User: Which surface of the target does this binder cover? The target is a GNAT family acetyltransferase from Paeniglutamicibacter gangotriensis, and the binder is a 76-residue minibinder.

Target sequence: MPGHLLLLATIGSGRAVGFVSGVLMRHPDKDPEMFLFELGVDDAYRRRVIAVASIRALARQAVDLGRAGMWTGTGSGNAAALAVYTSLGATVDTESVFIEWNDLAEAFAPDVAPRTSS

Starting binder: SPPPLPSSSPLFQYLLSKAHEVMKDKPGNQNFDDDDGDGGADAGEVTVSVLSKSPITESEADAFLDLLERMRERMQ

Here is the predicted structure of the unmutated complex.
């Protein structure tokens, strides 16, 4: 998939203990950015250390690819993720909201009365 | 010479889709616990490698899928 990066965190045995994915974002009139998409860690291990290592690696890829910025979103109640991101120098924007449509086809269906089984 | 383009192979796309299946129900697409105390094992030295820059080996794919299976089991 063009514009996607996938990084795998492993330990000495070769066992995978975490992953991070990113999307290369382009803007018409601004420097391109990296979107940190998914970050998963094996909770049998100390997850903060693995998360920090994974984010640093993605950030290095972003810098090497000419991205000046990186952004992500998380739930406002996810204190663990917020602590990791802020420990790495991220700023938190609490004034903006994340807007999503969970089912586009349903949300933007033609305005036709529901089929009645009458 | 310029670095290789990111992979678009069917294997890479399959791995992305499997990752999304595991993560789609996580708030904010992260699986950190709200209280990430010192309860987990010390992973030791962690190496992070880019899968999307070179052909993904069978060993790398197996390791990633094993991780995803462990994470999925913990969601239950």
């Amino acid at each position: 998939m063009p514009g996607h990066l996938l990084l795998l965190a492993t330990i000495g045995s070769g066992r995978a203990v975490g992953f991070v994915s990113g999307v290369l974002m382009r803007h018409p009139d601004k420097d391109p950015e990296m979107f940190l998409f998914e970050l998963g860690v094996d909770d049998a291990y100390r997850r903060r250390v693995i998360a920090v290592a994974s984010i640093r690696a993605l950030a290095r890829q972003a810098v090497d690819l000419g991205r000046a910025g990186m952004w992500t979103g998380t739930g406002s109640g996810n204190a663990a993720a917020l602590a990791v991101y802020t420990s790495l120098g991220a700023t938190v924007d609490t004034e903006s909201v994340f807007i999503e449509w969970n089912d586009l086809a349903e949300a933007f269906a033609p305005d036709v009365a529901p089929r009645t089984s009458s | 010479s310029p670095p290789p383009l990111p992979s678009s192979s069917p294997l890479f796309q399959y791995l992305l889709s499997k990752a999304h299946e595991v993560m789609k129900d996580k708030p904010g697409n992260q699986n950190f616990d709200d209280d990430d105390g010192d309860g987990g094992a010390d992973a030791g030295e962690v190496t992070v490698s880019v899968l999307s820059k070179s052909p993904i080996t069978e060993s790398e794919a197996d390791a990633f899928l094993d991780l995803l299976e462990r994470m999925r089991e913990r969601m239950q």

Advisor: It covers a largely nonpolar sheet face around the target's Leu6, Leu8 and Phe19, using two helices and a strand that pairs with the sheet's edge. A long binder loop reaches a hollow between the target's Leu39, Ala51, Ala81 and Val84. All structures and binding effects here are computed predictions, not laboratory measurements.

User: With the starting design as the reference, what does S52Q/L67I/R70Q do?

Advisor: This variant is predicted to bind much more weakly. In the second helix, Leu67 lies along the target's Ala16 to Phe19 and Asp42, whereas Ile keeps only Val17 and Asp42. Gln70 loses arginine's salt bridge to the target's Asp42 and hydrogen bond to the Ala16 backbone. Gln52 adds a hydrogen bond to the target's His4 backbone. The helix losses are plausible causes, though none is isolated.

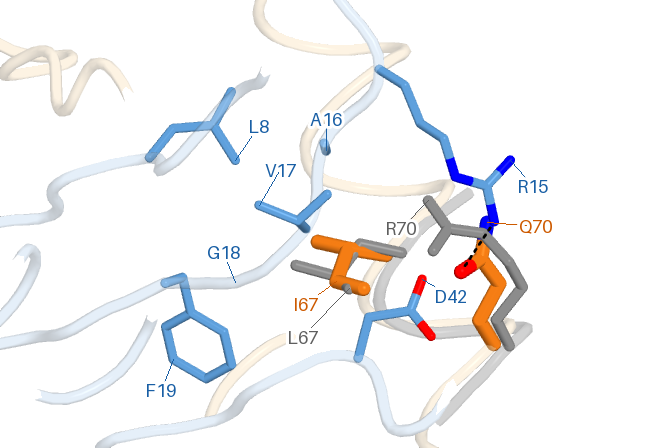
L67I and R70Q beside the target's Arg15 to Phe19 and Asp42, with old side chains gray, new ones orange and target residues blue. These views use one predicted model apiece and draw its polar contacts as dashes; the text goes by what most predictions agree on, which may be fewer bonds.

User: What about F12A/F32V/V50P?

Advisor: Predicted binding is weaker. Ala12, in the first helix, gives up packing against the target's His4 and Leu6. In the loop, Val32 no longer reaches the target's Leu39 and Val41, and Pro50, in the strand, loses the target's Gln61. Any of these losses could contribute.

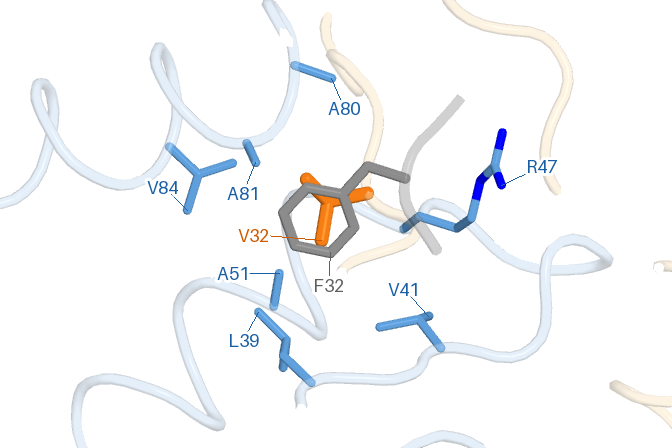
F32V among the target's Leu39, Val41, Ala51, Ala81 and Val84.

User: And N29R?

Advisor: Predicted binding is about the same. This loop residue keeps its backbone hydrogen bond to the target's Leu39 and gains a salt bridge to Glu38. The cost of stripping water from both charges may offset that attraction.

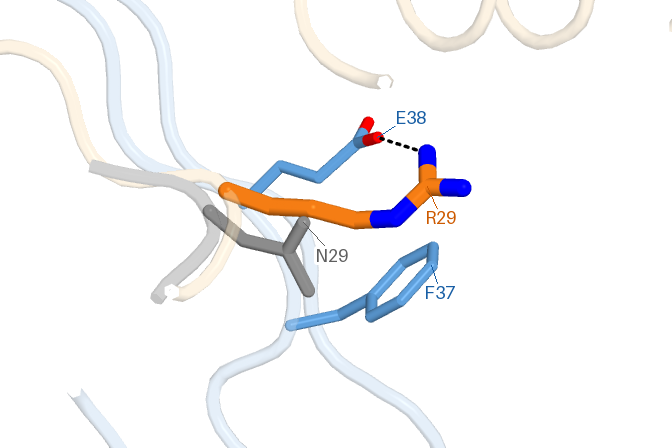
N29R beside the target's Phe37 and Glu38.

User: How does V48I fare?

Advisor: It makes little difference to predicted binding. Both branched side chains reach from the binder's strand to the target's Leu7, Ala9, Ala53 and Ala57. Isoleucine loses Ser54 and finds no new partner.

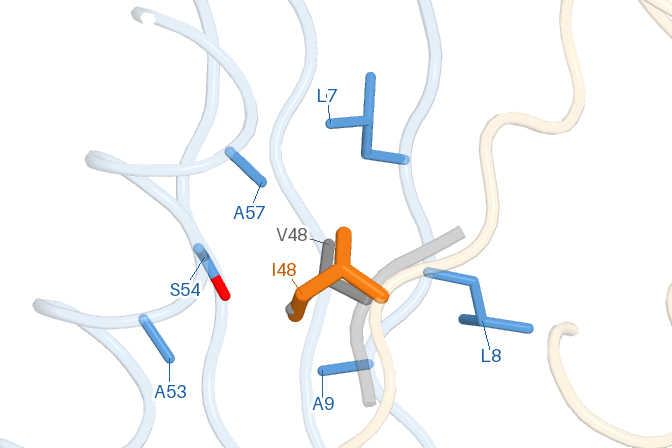
V48I among the target's Leu7, Ala9, Ala53, Ser54 and Ala57.

User: What happens with D38E?

Advisor: Predicted binding hardly moves. Neither acidic side chain at this loop position holds a steady contact with the target.

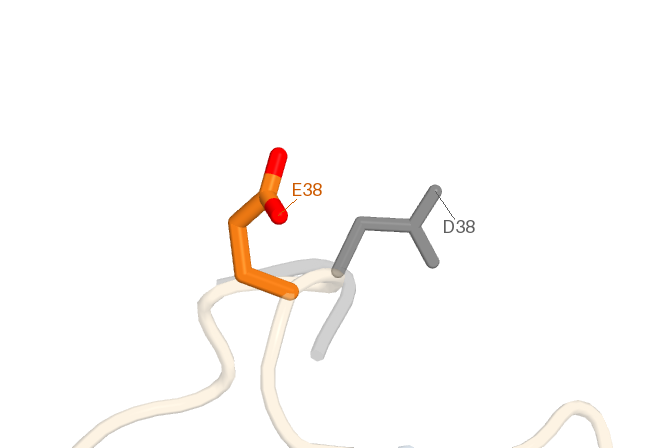
D38E, with the old binder overlaid on the new pose and no target residue near enough to draw.

User: And F12L/L16E/K53R?

Advisor: The variant is predicted to bind about as tightly as the reference. Leu12 keeps the target's Leu6 but loses His4. Glu16 trades packing on both for a hydrogen bond to the target's Met1 backbone, while Arg53, in a loop, meets the target's Leu65. Gains and losses may cancel.

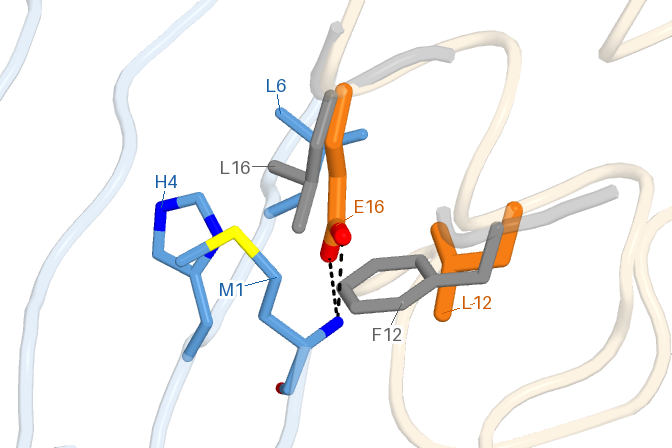
L16E and F12L near the target's Met1, His4 and Leu6.

User: What does F12L/N29R/F32I do?

Advisor: It is predicted to bind more tightly, and becomes the reference. Leu12 rests on the target's Leu6, and Arg29 pairs with Glu38. Ile32 sits against the target's Leu39, Ala51, Ala81 and Val84, dropping phenylalanine's contacts with Val41 and Ala80. Since the other two substitutions appeared in neutral variants, a better fit of isoleucine in the hollow is a reasonable guess, but the combination could be responsible.

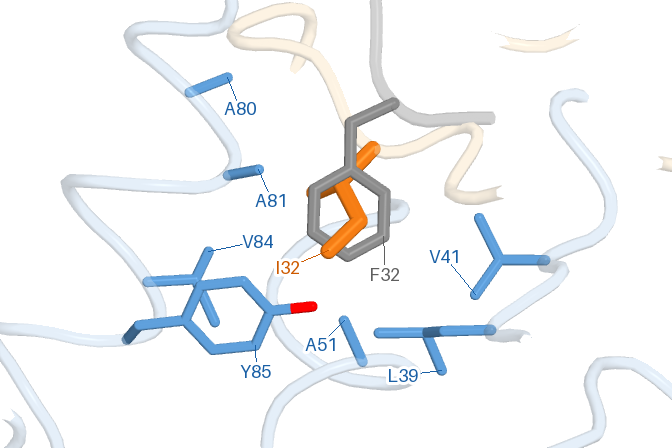
F32I among the target's Leu39, Ala51, Ala81, Val84 and Tyr85.

User: What about Q30F/A41D/V50E?

Advisor: Predicted binding is essentially unchanged. In the loop, Gln30 hydrogen-bonds to the target's Thr72, Gly73, Thr74 and Tyr85. Phenylalanine gives that up and adds packing on Ala81 and Val84, while the binder's Ile32 loses Leu39 and Ala81. Asp41 loses a backbone hydrogen bond to the target's Ala44, and Glu50 swaps packing on Leu7 and Gln61 for a hydrogen bond to Gln61. These exchanges may balance.

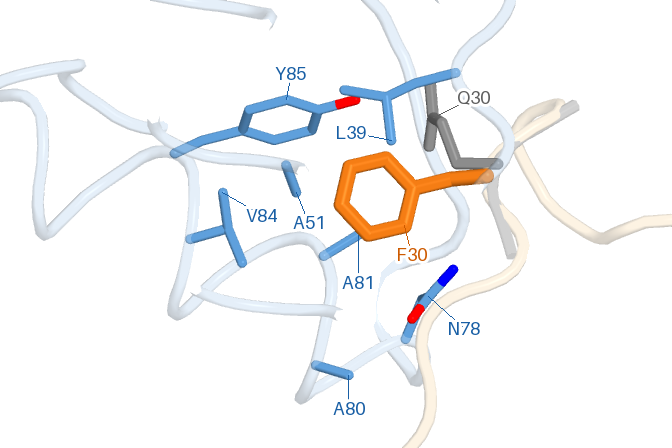
Q30F near the target's Leu39, Ala81, Val84 and Tyr85.

User: And S52K?

Advisor: This substitution is predicted to diminish binding. Ser52, just past the binder's strand, hydrogen-bonds to the target's Leu6 backbone. Lysine loses those bonds and lies against His4 and Leu5 instead. A small residue probably lets the two backbones stay close.

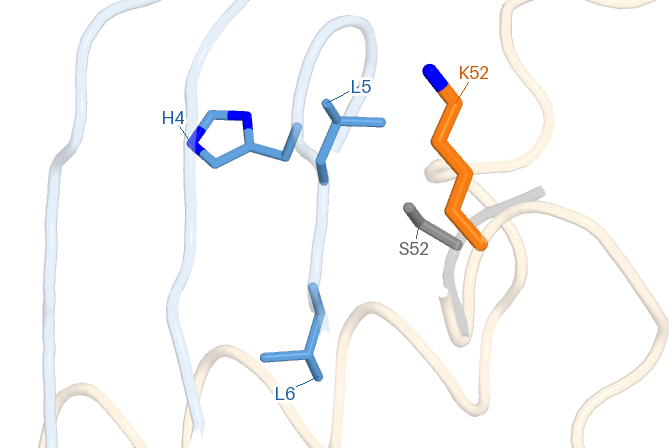
S52K beside the target's His4, Leu5 and Leu6.

User: How does A19I/E60R/R70K fare?

Advisor: Predicted binding is far weaker. Ile19, in the first helix, adds the target's Leu6 and Glu38 to alanine's contact with Phe19, possibly crowding the site. Position 60 only grazes the target's Leu8 either way. Lys70 stays near the target's positive Arg15 without arginine's bonds to Ala16 and Asp42. As with Gln70, this suggests arginine's forked tip matters, though neither variant changes it alone.

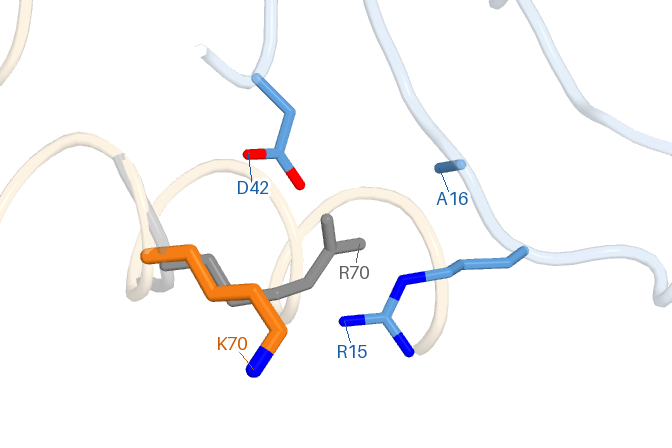
R70K near the target's Arg15, Ala16 and Asp42.

User: What happens with H20N?

Advisor: Predicted binding stays level. In the reference, this helix residue merely brushes the target's Glu38, and asparagine is similarly distant from Phe37 and Glu38.

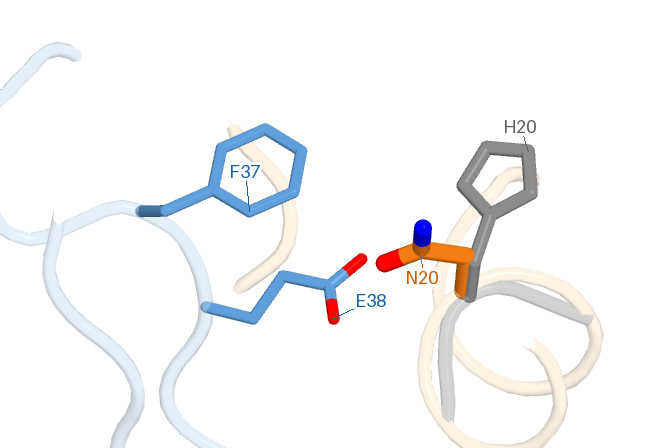
H20N near the target's Phe37 and Glu38.

User: And P2A/M23I/I32V?

Advisor: The variant is predicted to bind more weakly. Position 2 has no lasting target contact. Ile23, in the first helix, loses methionine's reach to the target's Gly40, and Val32 loses Ala81 and Val84. The binder's Arg29 also loses its backbone bond to Leu39. Valine may underfill the hollow, consistent with the earlier Val32 variant, but both include other substitutions.

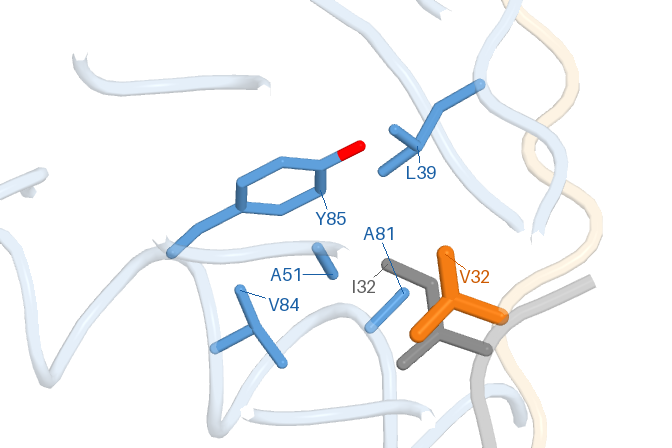
I32V among the target's Leu39, Ala51, Ala81 and Val84.

User: What does H20K/Q30F/S52L do?

Advisor: It is predicted to diminish binding sharply. Lys20 remains peripheral, and Phe30 again gives up glutamine's hydrogen bonds. Leu52, like lysine, loses the bonds to the target's Leu6 backbone. Because Phe30 appeared in a neutral variant, Leu52 is the likelier cause, though the substitutions may compound.

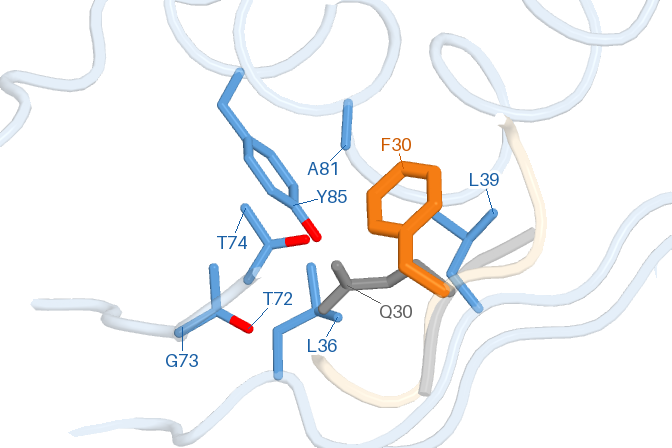
Q30F near the target's Leu39, Thr72 to Thr74, Ala81 and Tyr85.

User: What about R74D?

Advisor: Predicted binding shows no real change. Arg74, late in the second helix, forms salt bridges with the target's Asp42 and Asp43, whereas aspartate puts a like charge beside Asp43. The contacts do not explain why this is tolerated.

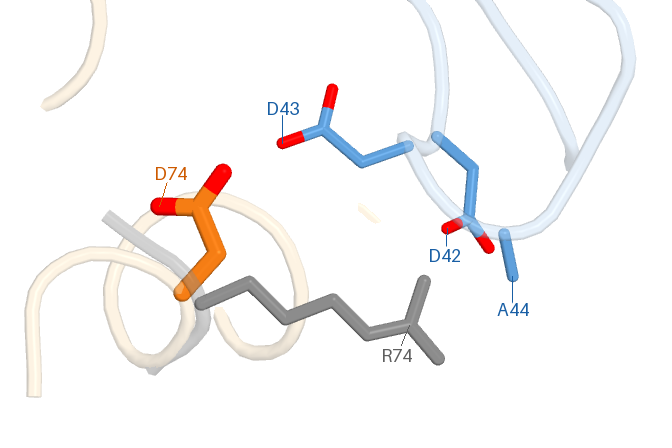
R74D near the target's Asp42, Asp43 and Ala44.

User: And G28F?

Advisor: This substitution is predicted to boost binding, and the variant becomes the reference. Gly28, in the loop, only skims the target, while phenylalanine packs against its Gly73, Thr74 and Phe98. Covering that surface with a ring likely outweighs the hydrogen bond that the binder's Gln30 loses to Thr74.

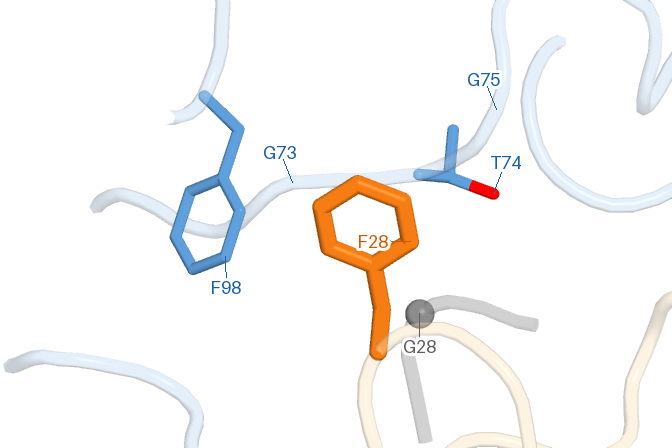
G28F beside the target's Gly73, Thr74, Gly75 and Phe98.

User: How does D38E fare in this background?

Advisor: Predicted binding is again about the same. Aspartate makes only a glancing contact with the target's Arg46, and glutamate has no steady partner.

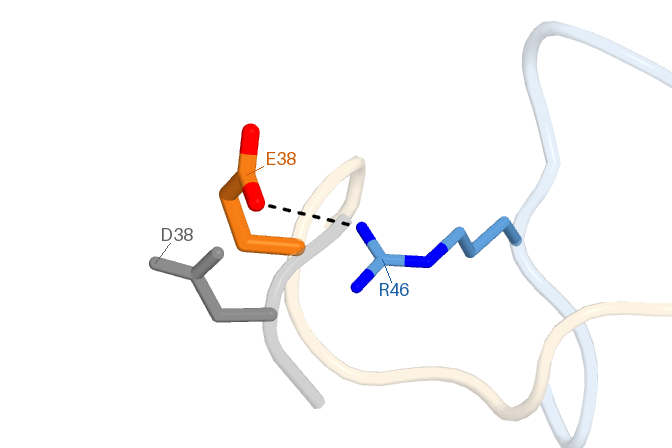
D38E near the target's Arg46.

User: And V48I on this reference?

Advisor: It leaves predicted binding much as it is. Isoleucine again keeps the target's Leu7, Ala9, Ala53 and Ala57 and loses Ser54, so the extra carbon seems to add nothing.

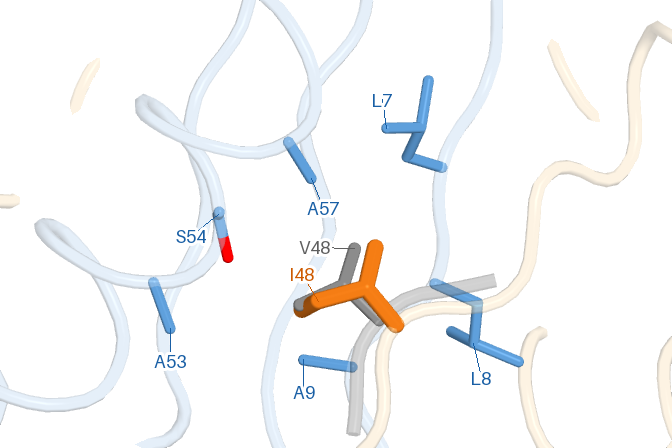
V48I among the target's Leu7, Ala9, Ala53, Ser54 and Ala57.

User: Which design is best overall?

Advisor: The one carrying F12L/G28F/N29R/F32I, which is predicted to bind far more tightly than the starting design, with a confidently modelled interface.

Final binder: SPPPLPSSSPLLQYLLSKAHEVMKDKPFRQNIDDDDGDGGADAGEVTVSVLSKSPITESEADAFLDLLERMRERMQ

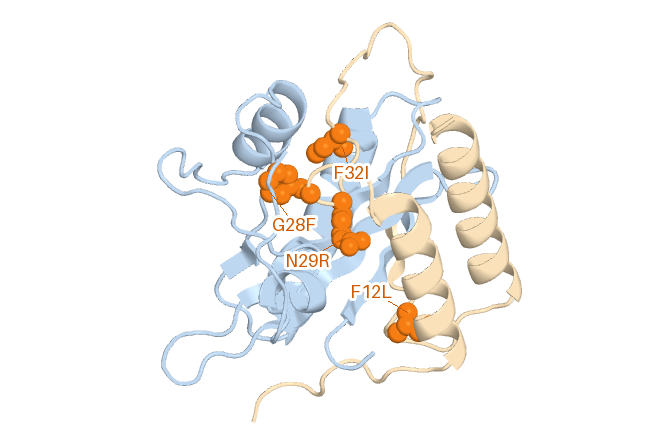
The whole final complex, with the target pale blue, the binder pale orange and side chains that differ from the start as orange spheres.

User: What does this target want from a binder?

Advisor: The predictions favor a loop with an aromatic ring at binder position 28, against the target's Gly73, Thr74 and Phe98. They also favor isoleucine at 32, in the hollow by the target's Leu39 and Ala81, although that gain comes together with Leu12 and Arg29.

Along the sheet edge, they favor keeping the backbone pairing, valine or isoleucine at binder position 48, and a small serine at 52. On the helices, the favored designs retain Ala19, Met23 and Leu67 over the target's Phe19, and Arg70 between its Ala16 and Asp42, though none of these is tested alone. Binder positions 20, 38 and 74 tolerate the single substitutions tried.

The predictions argue against long side chains at binder position 52 and, less certainly, against valine at 32 or replacing arginine at 70.